Mutating a minibinder against pyridoxamine 5'-phosphate oxidase

The target is pyridoxamine 5'-phosphate oxidase, modelled with this sequence: MKGLRWVNLTEPERNEFLGKGGTGVLTFGTGADESPTAFPVSYGYAAEGGTFYFRLSFPPGTSKEDVIDNPVTLVVYGETDEGWRSVVARGPLEPLSDLPEDSITVQQMWAVKIPTVDIFDRPRDEIPFQDFCLDPETVTGRKSVPD

The starting design is a helical minibinder of 73 residues: SEDELSKRQIALFRVLYKREGKEPVYKVSYAFNQLEDEKIEEFLSGLSPEIIEGMSSEELDALIEEIIDLARQ

A model of the two together, with the target as the first chain:
């Protein structure tokens, strides 16, 4: 295989890749002397608003204030018939309980498809799931193409 | 077509929320999450937002029950 290069995805190409939901890695910042905390997660995606949705059970010892006030990074990647794709989204993670229930964000949560993956969909240490959204401040997508 | 399906689902959820509150909305949302999109689309194909908005409480309850039963199959 001779030469591959990365090019940016357009918004329609990102939306096509993300679909209505999938799996990825959600990363939380930590202190300067610690590696960031990263979790495999299932996500839902609403292309109209560009919004990601999650059902999360926080890790032991993590307060909701520590998570909510810190920006997160979501990484979604995979191989397609046309090569590798990736999307990186960054921004604050917001609990849906903080949003008006008549907001479009809450209504779109009702219609997205968050995949059921046994290990992702079980509460950790009996901490209940909460619903979150990520309305990203930045979104970048890349694809591999042959030279 | 997926965009159209989401619009029909949201119309149903708005009516459910307005008339019966959030509990039935989350039950129906969970049931739809268990179903293939083709099944949801077939189920909703004759149900425009105007038709759903015109349903009686009895009709809406029957619709909710039907969706939940479909998800159990």
């Amino acid at each position: 295989m001779k030469g591959l290069r990365w090019v940016n995805l357009t918004e329609p190409e990102r939306n096509e890749f993300l679909g209505k939901g999938g799996t990825g890695v959600l990363t939380f910042g930590t202190g300067a002397d610690e590696s960031p905390t990263a979790f495999p997660v299932s996500y839902g995606y609403a292309a109209e608003g560009g919004t990601f949705y999650f059902r999360l059970s926080f890790p032991p010892g993590t307060s909701k204030e520590d998570v909510i006030d810190n920006p997160v990074t979501l990484v979604v990647y995979g191989e397609t018939d046309e090569g590798w794709r990736s999307v990186v989204a960054r921004g604050p993670l917001e609990p849906l309980s903080d949003l008006p229930e008549d907001s479009i964000t809450v209504q779109q949560m009702w219609a997205v498809k968050i995949p059921t993956v046994d290990i992702f969909d079980r509460p950790r240490d009996e901490i209940p799931f909460q619903d979150f959204c990520l309305d990203p401040e930045t979104v970048t997508g890349r694809k591999s193409v042959p030279d | 077509s997926e965009d159209e399906l989401s619009k029909r689902q949201i119309a149903l959820f708005r009516v459910l929320y307005k008339r019966e509150g959030k509990e039935p909305v989350y039950k129906v949302s969970y049931a739809f999450n268990q179903l293939e999109d083709e099944k949801i689309e077939e189920f909703l194909s004759g149900l425009s937002p105007e038709i759903i908005e015109g349903m009686s409480s009895e009709e809406l309850d029957a619709l909710i029950e039907e969706i939940i039963d479909l998800a159990r199959q």

The site centers on target residues Gln107 to Ile114, with Lys20, Glu48 and Glu101 around them. Binder Phe13, Tyr17, Val25 and Tyr26 gather around target Trp110, binder Ile10 covers target Ala111, and binder Lys22 and Asp37 form salt bridges with target Glu101 and Lys113, respectively. All structures and changes in binding described here are computed, not measured.

Should Gln9→Asp/Val25→Phe be considered a gain-of-binding variant of the binder?

Result: No, it is predicted to lose binding. Binder Gln9 originally rests on target Ala111, and Val25 on target Trp110. Aspartate brings charge near a methyl group and phenylalanine adds bulk beside the indole ring. Either could interfere, but the candidate cannot be placed reliably on the target.

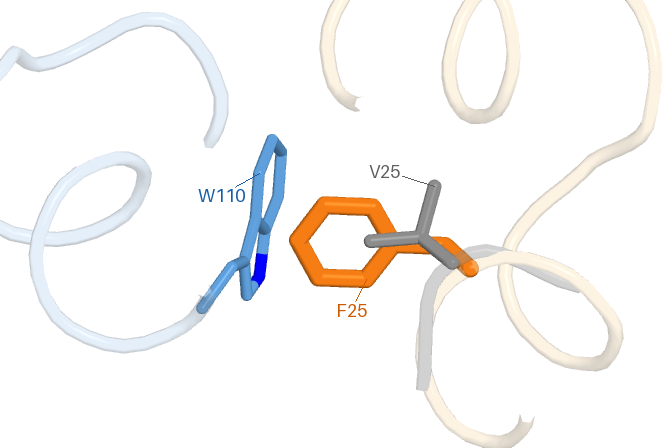
Val25→Phe overlaid on the earlier pose near target Trp110, with the old side chain gray, the new one orange and the target blue. These views use one predicted model apiece and draw its polar contacts as dashes; the discussion ignores those that don't recur across predictions.

What happens to binding in the Ile10→Asp/Tyr26→Ile candidate?

Result: It likely goes down. Binder Ile10 lies across target Gln107, Gln108 and Ala111, while Tyr26 leans on target Trp110. The new arrangement is uncertain, though burying a carboxylate and giving up an aromatic ring are both plausible costs.

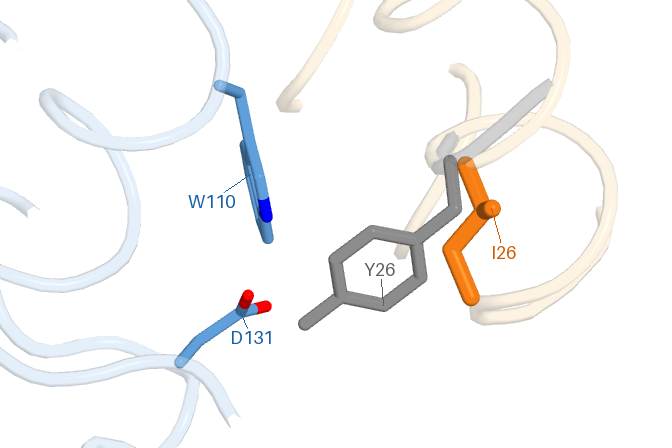
Tyr26→Ile overlaid on the earlier pose, with target Trp110 and Asp131.

If the binder carried Arg14→Met/Asp37→Leu, would its binding get stronger?

Result: No, it is expected to weaken instead. Binder Arg14 hydrogen-bonds to target Gln107, and Asp37 pairs with target Lys113. No dependable pose emerges, but neither hydrophobic replacement can make these polar links, which may explain the loss.

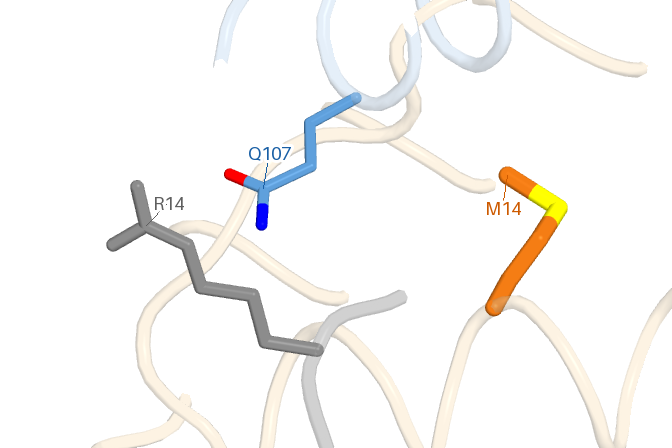
Arg14→Met overlaid on the earlier pose, with target Gln107.

Can Arg14→Trp/Leu35→Ala out-bind the best design so far?

Result: No, it is predicted to fall short. Tryptophan puts a rigid ring where flexible Arg14 reaches target Gln107. Binder Leu35 bonds to target Lys113 through its backbone, which alanine retains, so position 14 is a reasonable suspect. The modelled complex is too uncertain to confirm this.

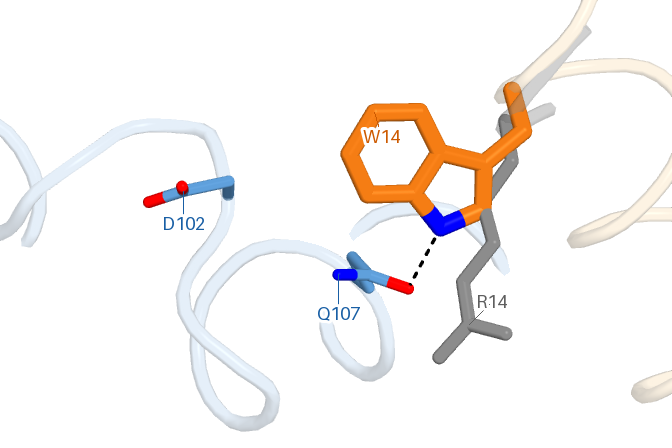
Arg14→Trp beside target Asp102 and Gln107.

Would Glu2→Lys/Leu35→Gly/Asp37→Met/Ile40→Val be preferred over the best design so far?

Result: No, the starting design is predicted to bind better. Binder Glu2 sits against target Lys20, where a lysine could be repelled. The other positions lie near target Lys113: methionine forfeits the salt bridge, glycine may loosen the hydrogen-bonded loop, and valine shortens a side chain that only grazes it. Without a trustworthy pose, these remain inferences.

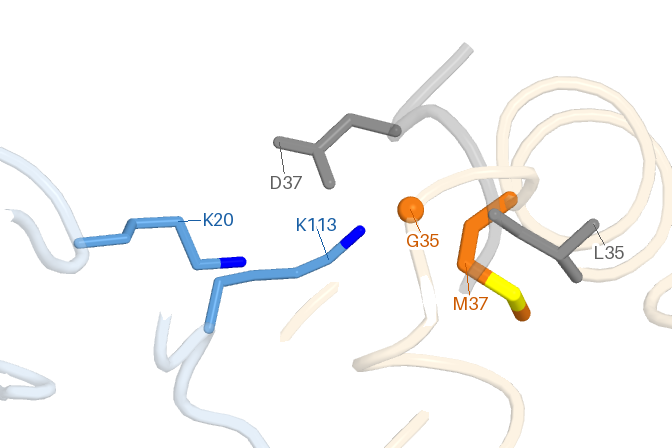
Asp37→Met/Leu35→Gly overlaid on the earlier pose, with target Lys20 and Lys113.

Should Ile10→Gln/Arg14→His count as a gain-of-binding candidate?

Result: No, the calculation has it losing binding. Both original side chains meet target Gln107. Glutamine makes the packing at position 10 more polar, and histidine may be too short to replace arginine's hydrogen bond, although their new contacts are unresolved.

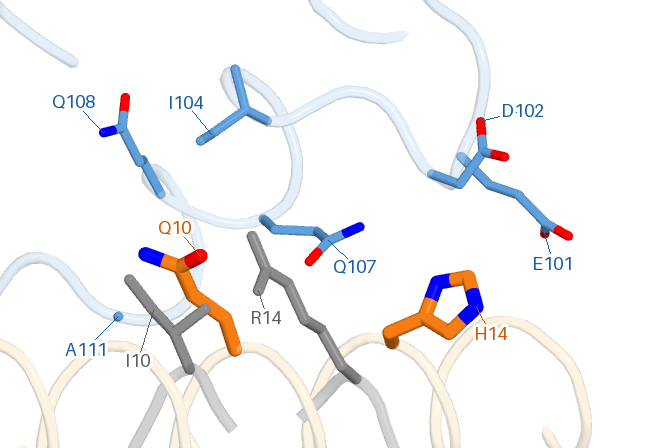
Ile10→Gln/Arg14→His near target Gln107, Gln108 and Ala111.

What happens to binding with Ser6→Gln/Asn33→Val?

Result: It likely drops. Binder Ser6 just brushes target Ala111, while Asn33 hydrogen-bonds to the backbone of target Ile114. Valine's side chain cannot make that bond, but with no reliable placement, the effects of the two mutations cannot be separated.

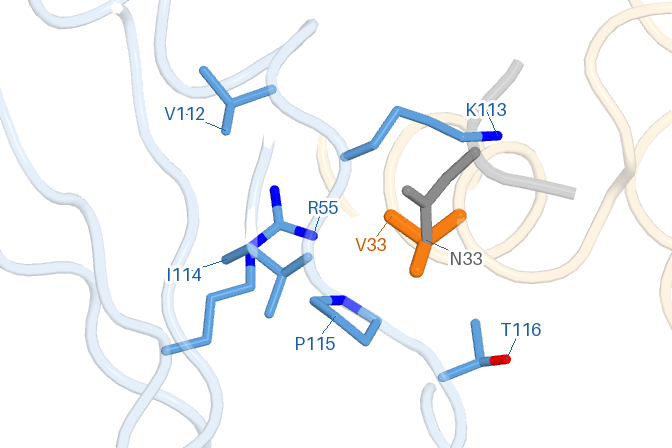
Asn33→Val near target Val112, Lys113 and Ile114.

If the binder carried Phe13→Arg/Phe32→Trp/Asp37→Glu/Ile40→Met, would it bind more strongly?

Result: No, predicted binding weakens. Binder Phe13 nestles against target Trp110 and Ala111, a nonpolar patch that probably suits arginine poorly. The other mutations enlarge or lengthen side chains around target Lys113 and might disturb its bonds to the binder. Where this candidate would sit is unclear.

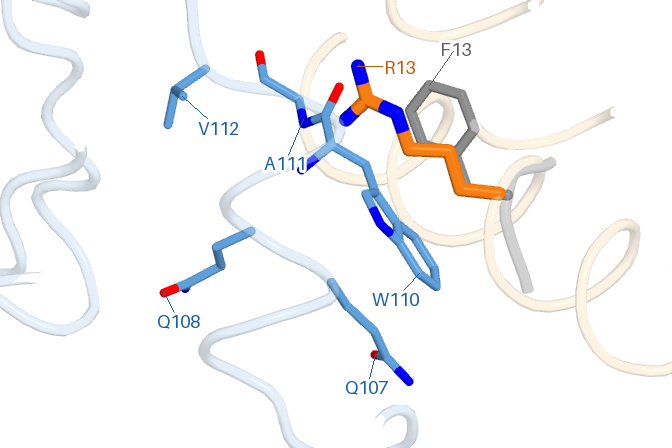
Phe13→Arg overlaid on the earlier pose, near target Trp110 and Ala111.

Can Lys7→Arg/Val25→Met out-bind the best design so far?

Result: Yes, it is predicted to, and both mutations are carried forward. Binder position 7 has no lasting target contact before or after, and Met25 meets target Trp110 as valine does. Nearby, binder Tyr26 gains hydrogen bonds to target Glu101 and Trp110, while binder Tyr17 loses its bond to the former and its packing on the latter. The longer, flexible methionine may let this cluster settle differently, though its effect is not isolated.

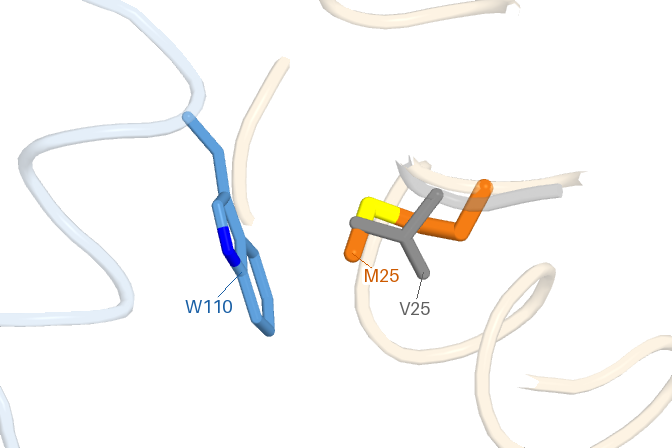
Val25→Met beside target Trp110.

Would Ser6→Gln/Tyr17→Leu/Tyr26→Gln/Asn33→Gln be preferred for engaging the target?

Result: No, the best design so far is expected to bind better. Binder Gln26 keeps none of tyrosine's contacts with target Glu101 and Trp110, and Leu17 rests on that tryptophan instead of the glutamate. Binder Gln33 bonds to the target backbone at Val112 instead of Ile114, Gln6 makes only glancing contact, and Ile10 leaves target Ala111. Removing both aromatic rings is a plausible cause.

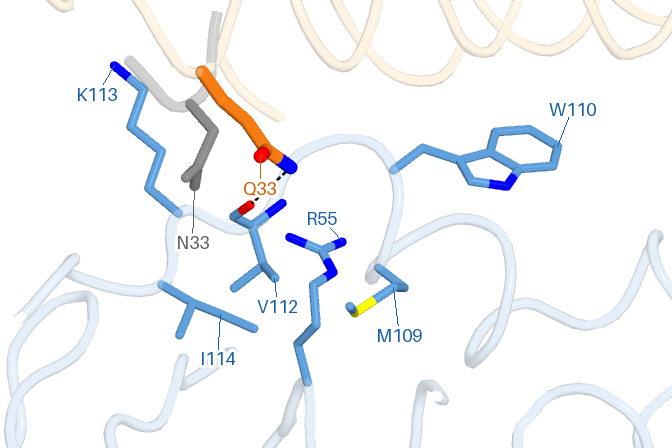
Asn33→Gln near target Val112, Lys113 and Ile114.

Should Asp3→Ile/Asn33→Gln be considered a gain-of-binding candidate?

Result: Yes, the predicted gain is large, and both mutations are kept. Binder Gln33 gives up asparagine's bond to the backbone of target Ile114 and lies along target Val112 as well as Lys113. Binder Tyr26 also reaches target Met109. Ile3 only skims target Glu48, but replacing aspartate removes a negative charge near that acid. Broader packing and reduced repulsion may both contribute.

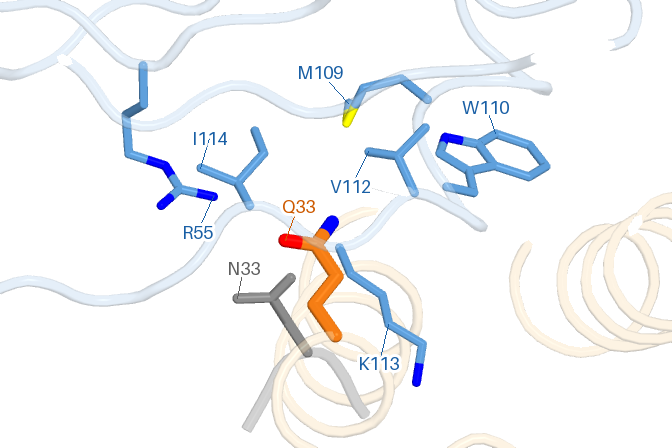
Asn33→Gln with target Met109, Val112, Lys113 and Ile114.

What happens to binding in the Ser6→Gln/Gln34→Arg candidate?

Result: It likely goes down. Binder Gln6 gains hydrogen bonds to the backbone of target Tyr45, Ala47 and Ala111. However, Gln34's bonds to target Thr116 and the Ile114 backbone vanish, and arginine finds no steady partner. Packing on target Met109 and Val112 is also lost. These losses seem to outweigh the new bonds.

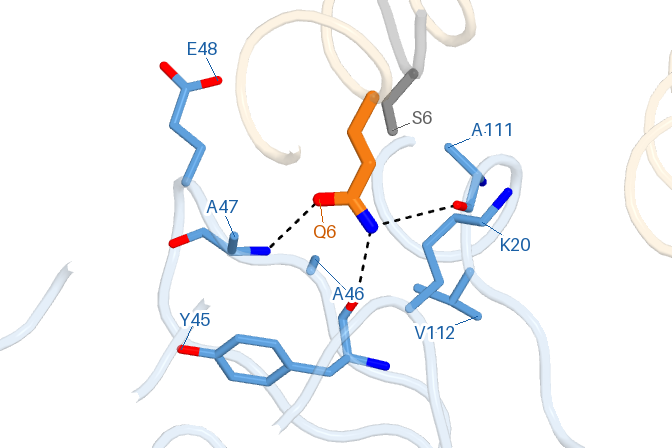
Ser6→Gln among target Tyr45, Ala47 and Ala111.

If the binder carried Glu2→Gln/Ile52→Leu, would its binding get stronger?

Result: No, it is expected to stay about the same, so neither mutation is kept. Whereas Glu2 hardly reaches target Lys20, Gln2 rests against it and bonds to the backbone of target Gly19. Binder Ile3 and Gln9 add contacts too, while position 52 stays out of contact. The extra contacts do not explain the tie.

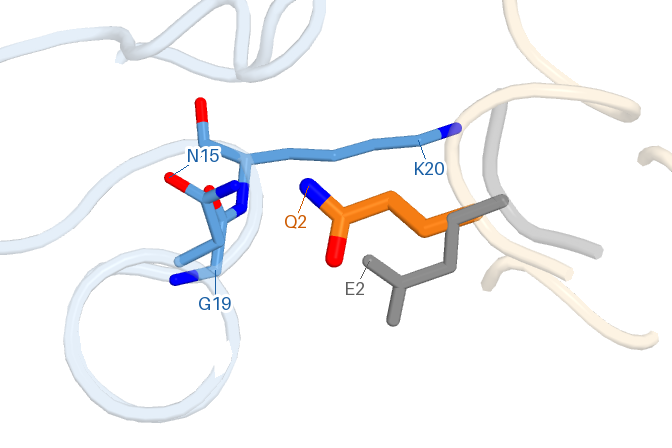
Glu2→Gln near target Asn15, Gly19 and Lys20.

Can Ser29→Tyr/Leu35→Gln out-bind the best design so far?

Result: No, it falls far short in the prediction. Binder Ser29 hydrogen-bonds to the backbone of target Trp110. Tyrosine bonds instead to target Arg55 and the Val112 backbone, while Gln35 keeps the backbone link to target Lys113. Elsewhere, binder Arg7 loses the salt bridge it by now makes with target Glu48, and binder Ile10 and Gln33 lose packing on target Gln108 and Val112. Such scattered losses suggest that the large ring shifts the binder.

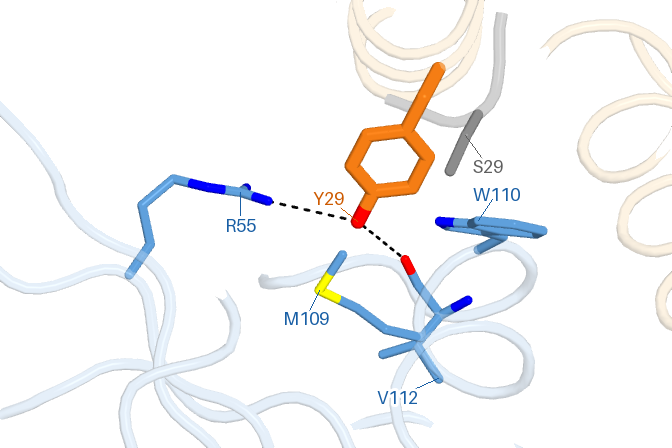
Ser29→Tyr among target Arg55, Trp110 and Val112.

Would Met25→Val/Gln33→Asn be preferred over the best design so far?

Result: No, the best design so far is predicted to bind far better. Val25 still touches target Trp110, and Asn33 recovers its bond to the backbone of target Ile114. Yet binder Tyr26 loses its hydrogen bonds to target Glu101 and Trp110 and its contact with target Met109. One or both longer side chains apparently support the surrounding fit.

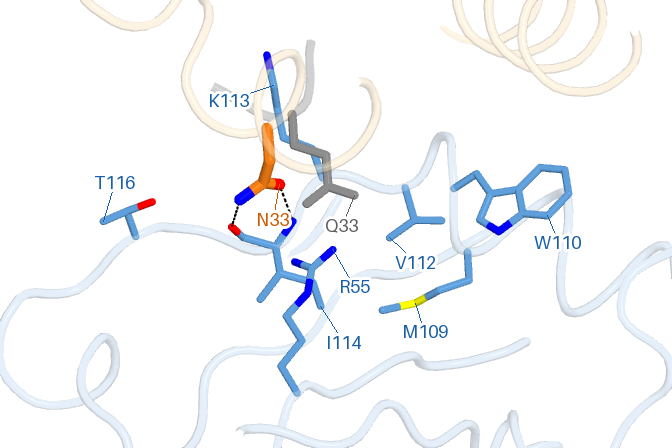
Gln33→Asn near target Val112, Lys113 and Ile114.

Should Glu2→Gln/Ser6→Gln/Gln9→Glu/Glu20→Leu count as a gain-of-binding candidate?

Result: Yes, it gains predicted binding, and all four mutations are kept. Binder Gln2 bonds to the backbone of target Gly19, and Gln6, reaching farther than serine, to that of target Tyr45, Ala47 and Ala111. Glu9 stays on target Ala111 and adds a salt bridge with target Lys20. Binder position 20 makes no steady contact either way.

Binder Tyr17 takes over the bond to target Glu101 from Tyr26, which also loses its bond to target Trp110 and its packing on target Met109. Gln2 and Gln6 have each made similar contacts in candidates that did not improve, so the gain may depend on the new charge pair or on the combination.

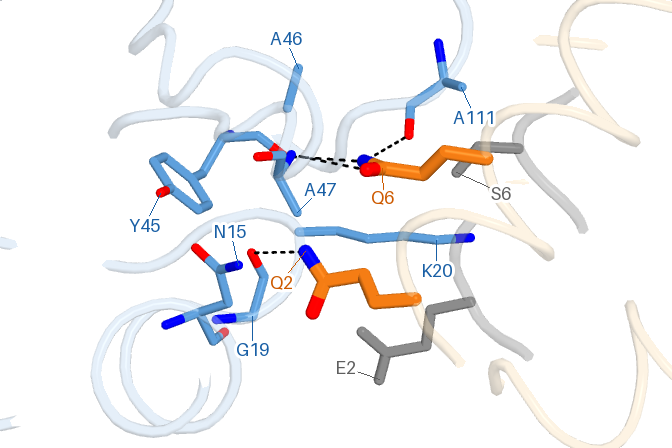
Ser6→Gln/Glu2→Gln with target Gly19, Lys20, Tyr45, Ala47 and Ala111.

What happens to binding with Gln6→Trp/Arg7→Tyr?

Result: It likely falls steeply. Binder Gln6 fits against target Lys20 and Ala111 while bonding to the target backbone, and Arg7 pairs with target Glu48. No credible pose is found, but tryptophan probably cannot fit or bond as the slim amide does, and tyrosine lacks the charge for a salt bridge.

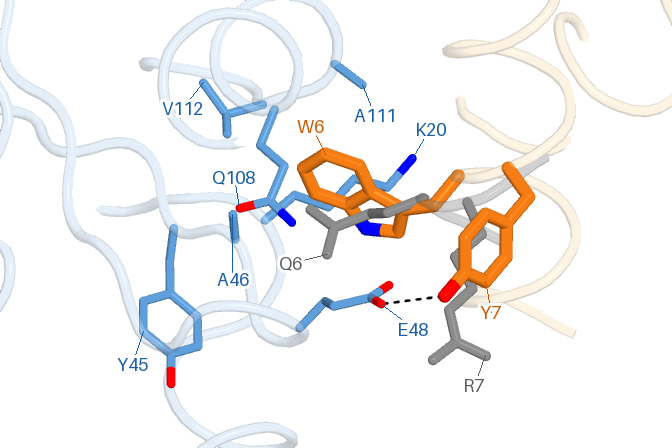
Gln6→Trp/Arg7→Tyr near target Lys20, Tyr45, Glu48 and Ala111.

The best design overall carries Glu2→Gln/Asp3→Ile/Ser6→Gln/Lys7→Arg/Gln9→Glu/Glu20→Leu/Val25→Met/Asn33→Gln and is predicted to bind far better than the start.

Its sequence is: SQIELQRREIALFRVLYKRLGKEPMYKVSYAFQQLEDEKIEEFLSGLSPEIIEGMSSEELDALIEEIIDLARQ

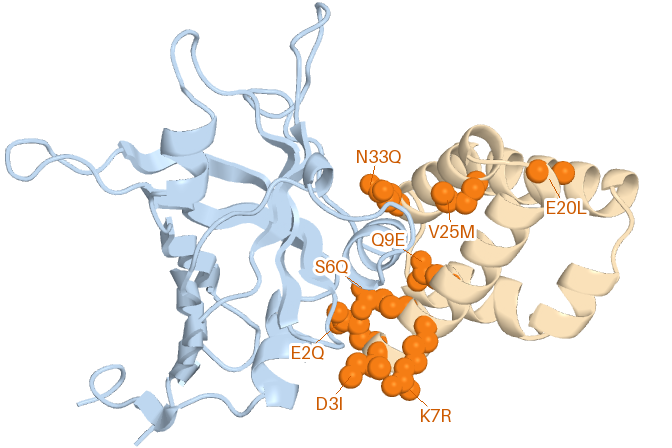
The final complex, with the target pale blue, the binder pale orange and the side chains that differ from the start as orange spheres.

What does this target want from a binder? Since every candidate combines mutations, preferences at single positions are inferred. The predictions favor a hydrophobic and aromatic cover over target Trp110 and Ala111, supplied by binder Ile10, Phe13, Tyr17 and Met25, with Tyr26 retained alongside. Next to it, they favor a small hydrogen-bonding Ser29 and glutamines at binder positions 33 and 34.

Around that core, they favor amides at binder positions 2 and 6 that reach the target backbone, an uncharged residue at 3, and complementary polar partners: binder Arg7 for target Glu48, Glu9 for target Lys20, Arg14 for target Gln107, Lys22 for target Glu101, and Asp37 for target Lys20 and Lys113. They disfavor candidates that put polar or charged groups at binder positions 10 or 13, place large rings at 6 or 29, or remove the polar links at 7, 14, 34 or 37. New hydrogen bonds alone do not ensure a predicted gain, especially when existing contacts are lost along the way.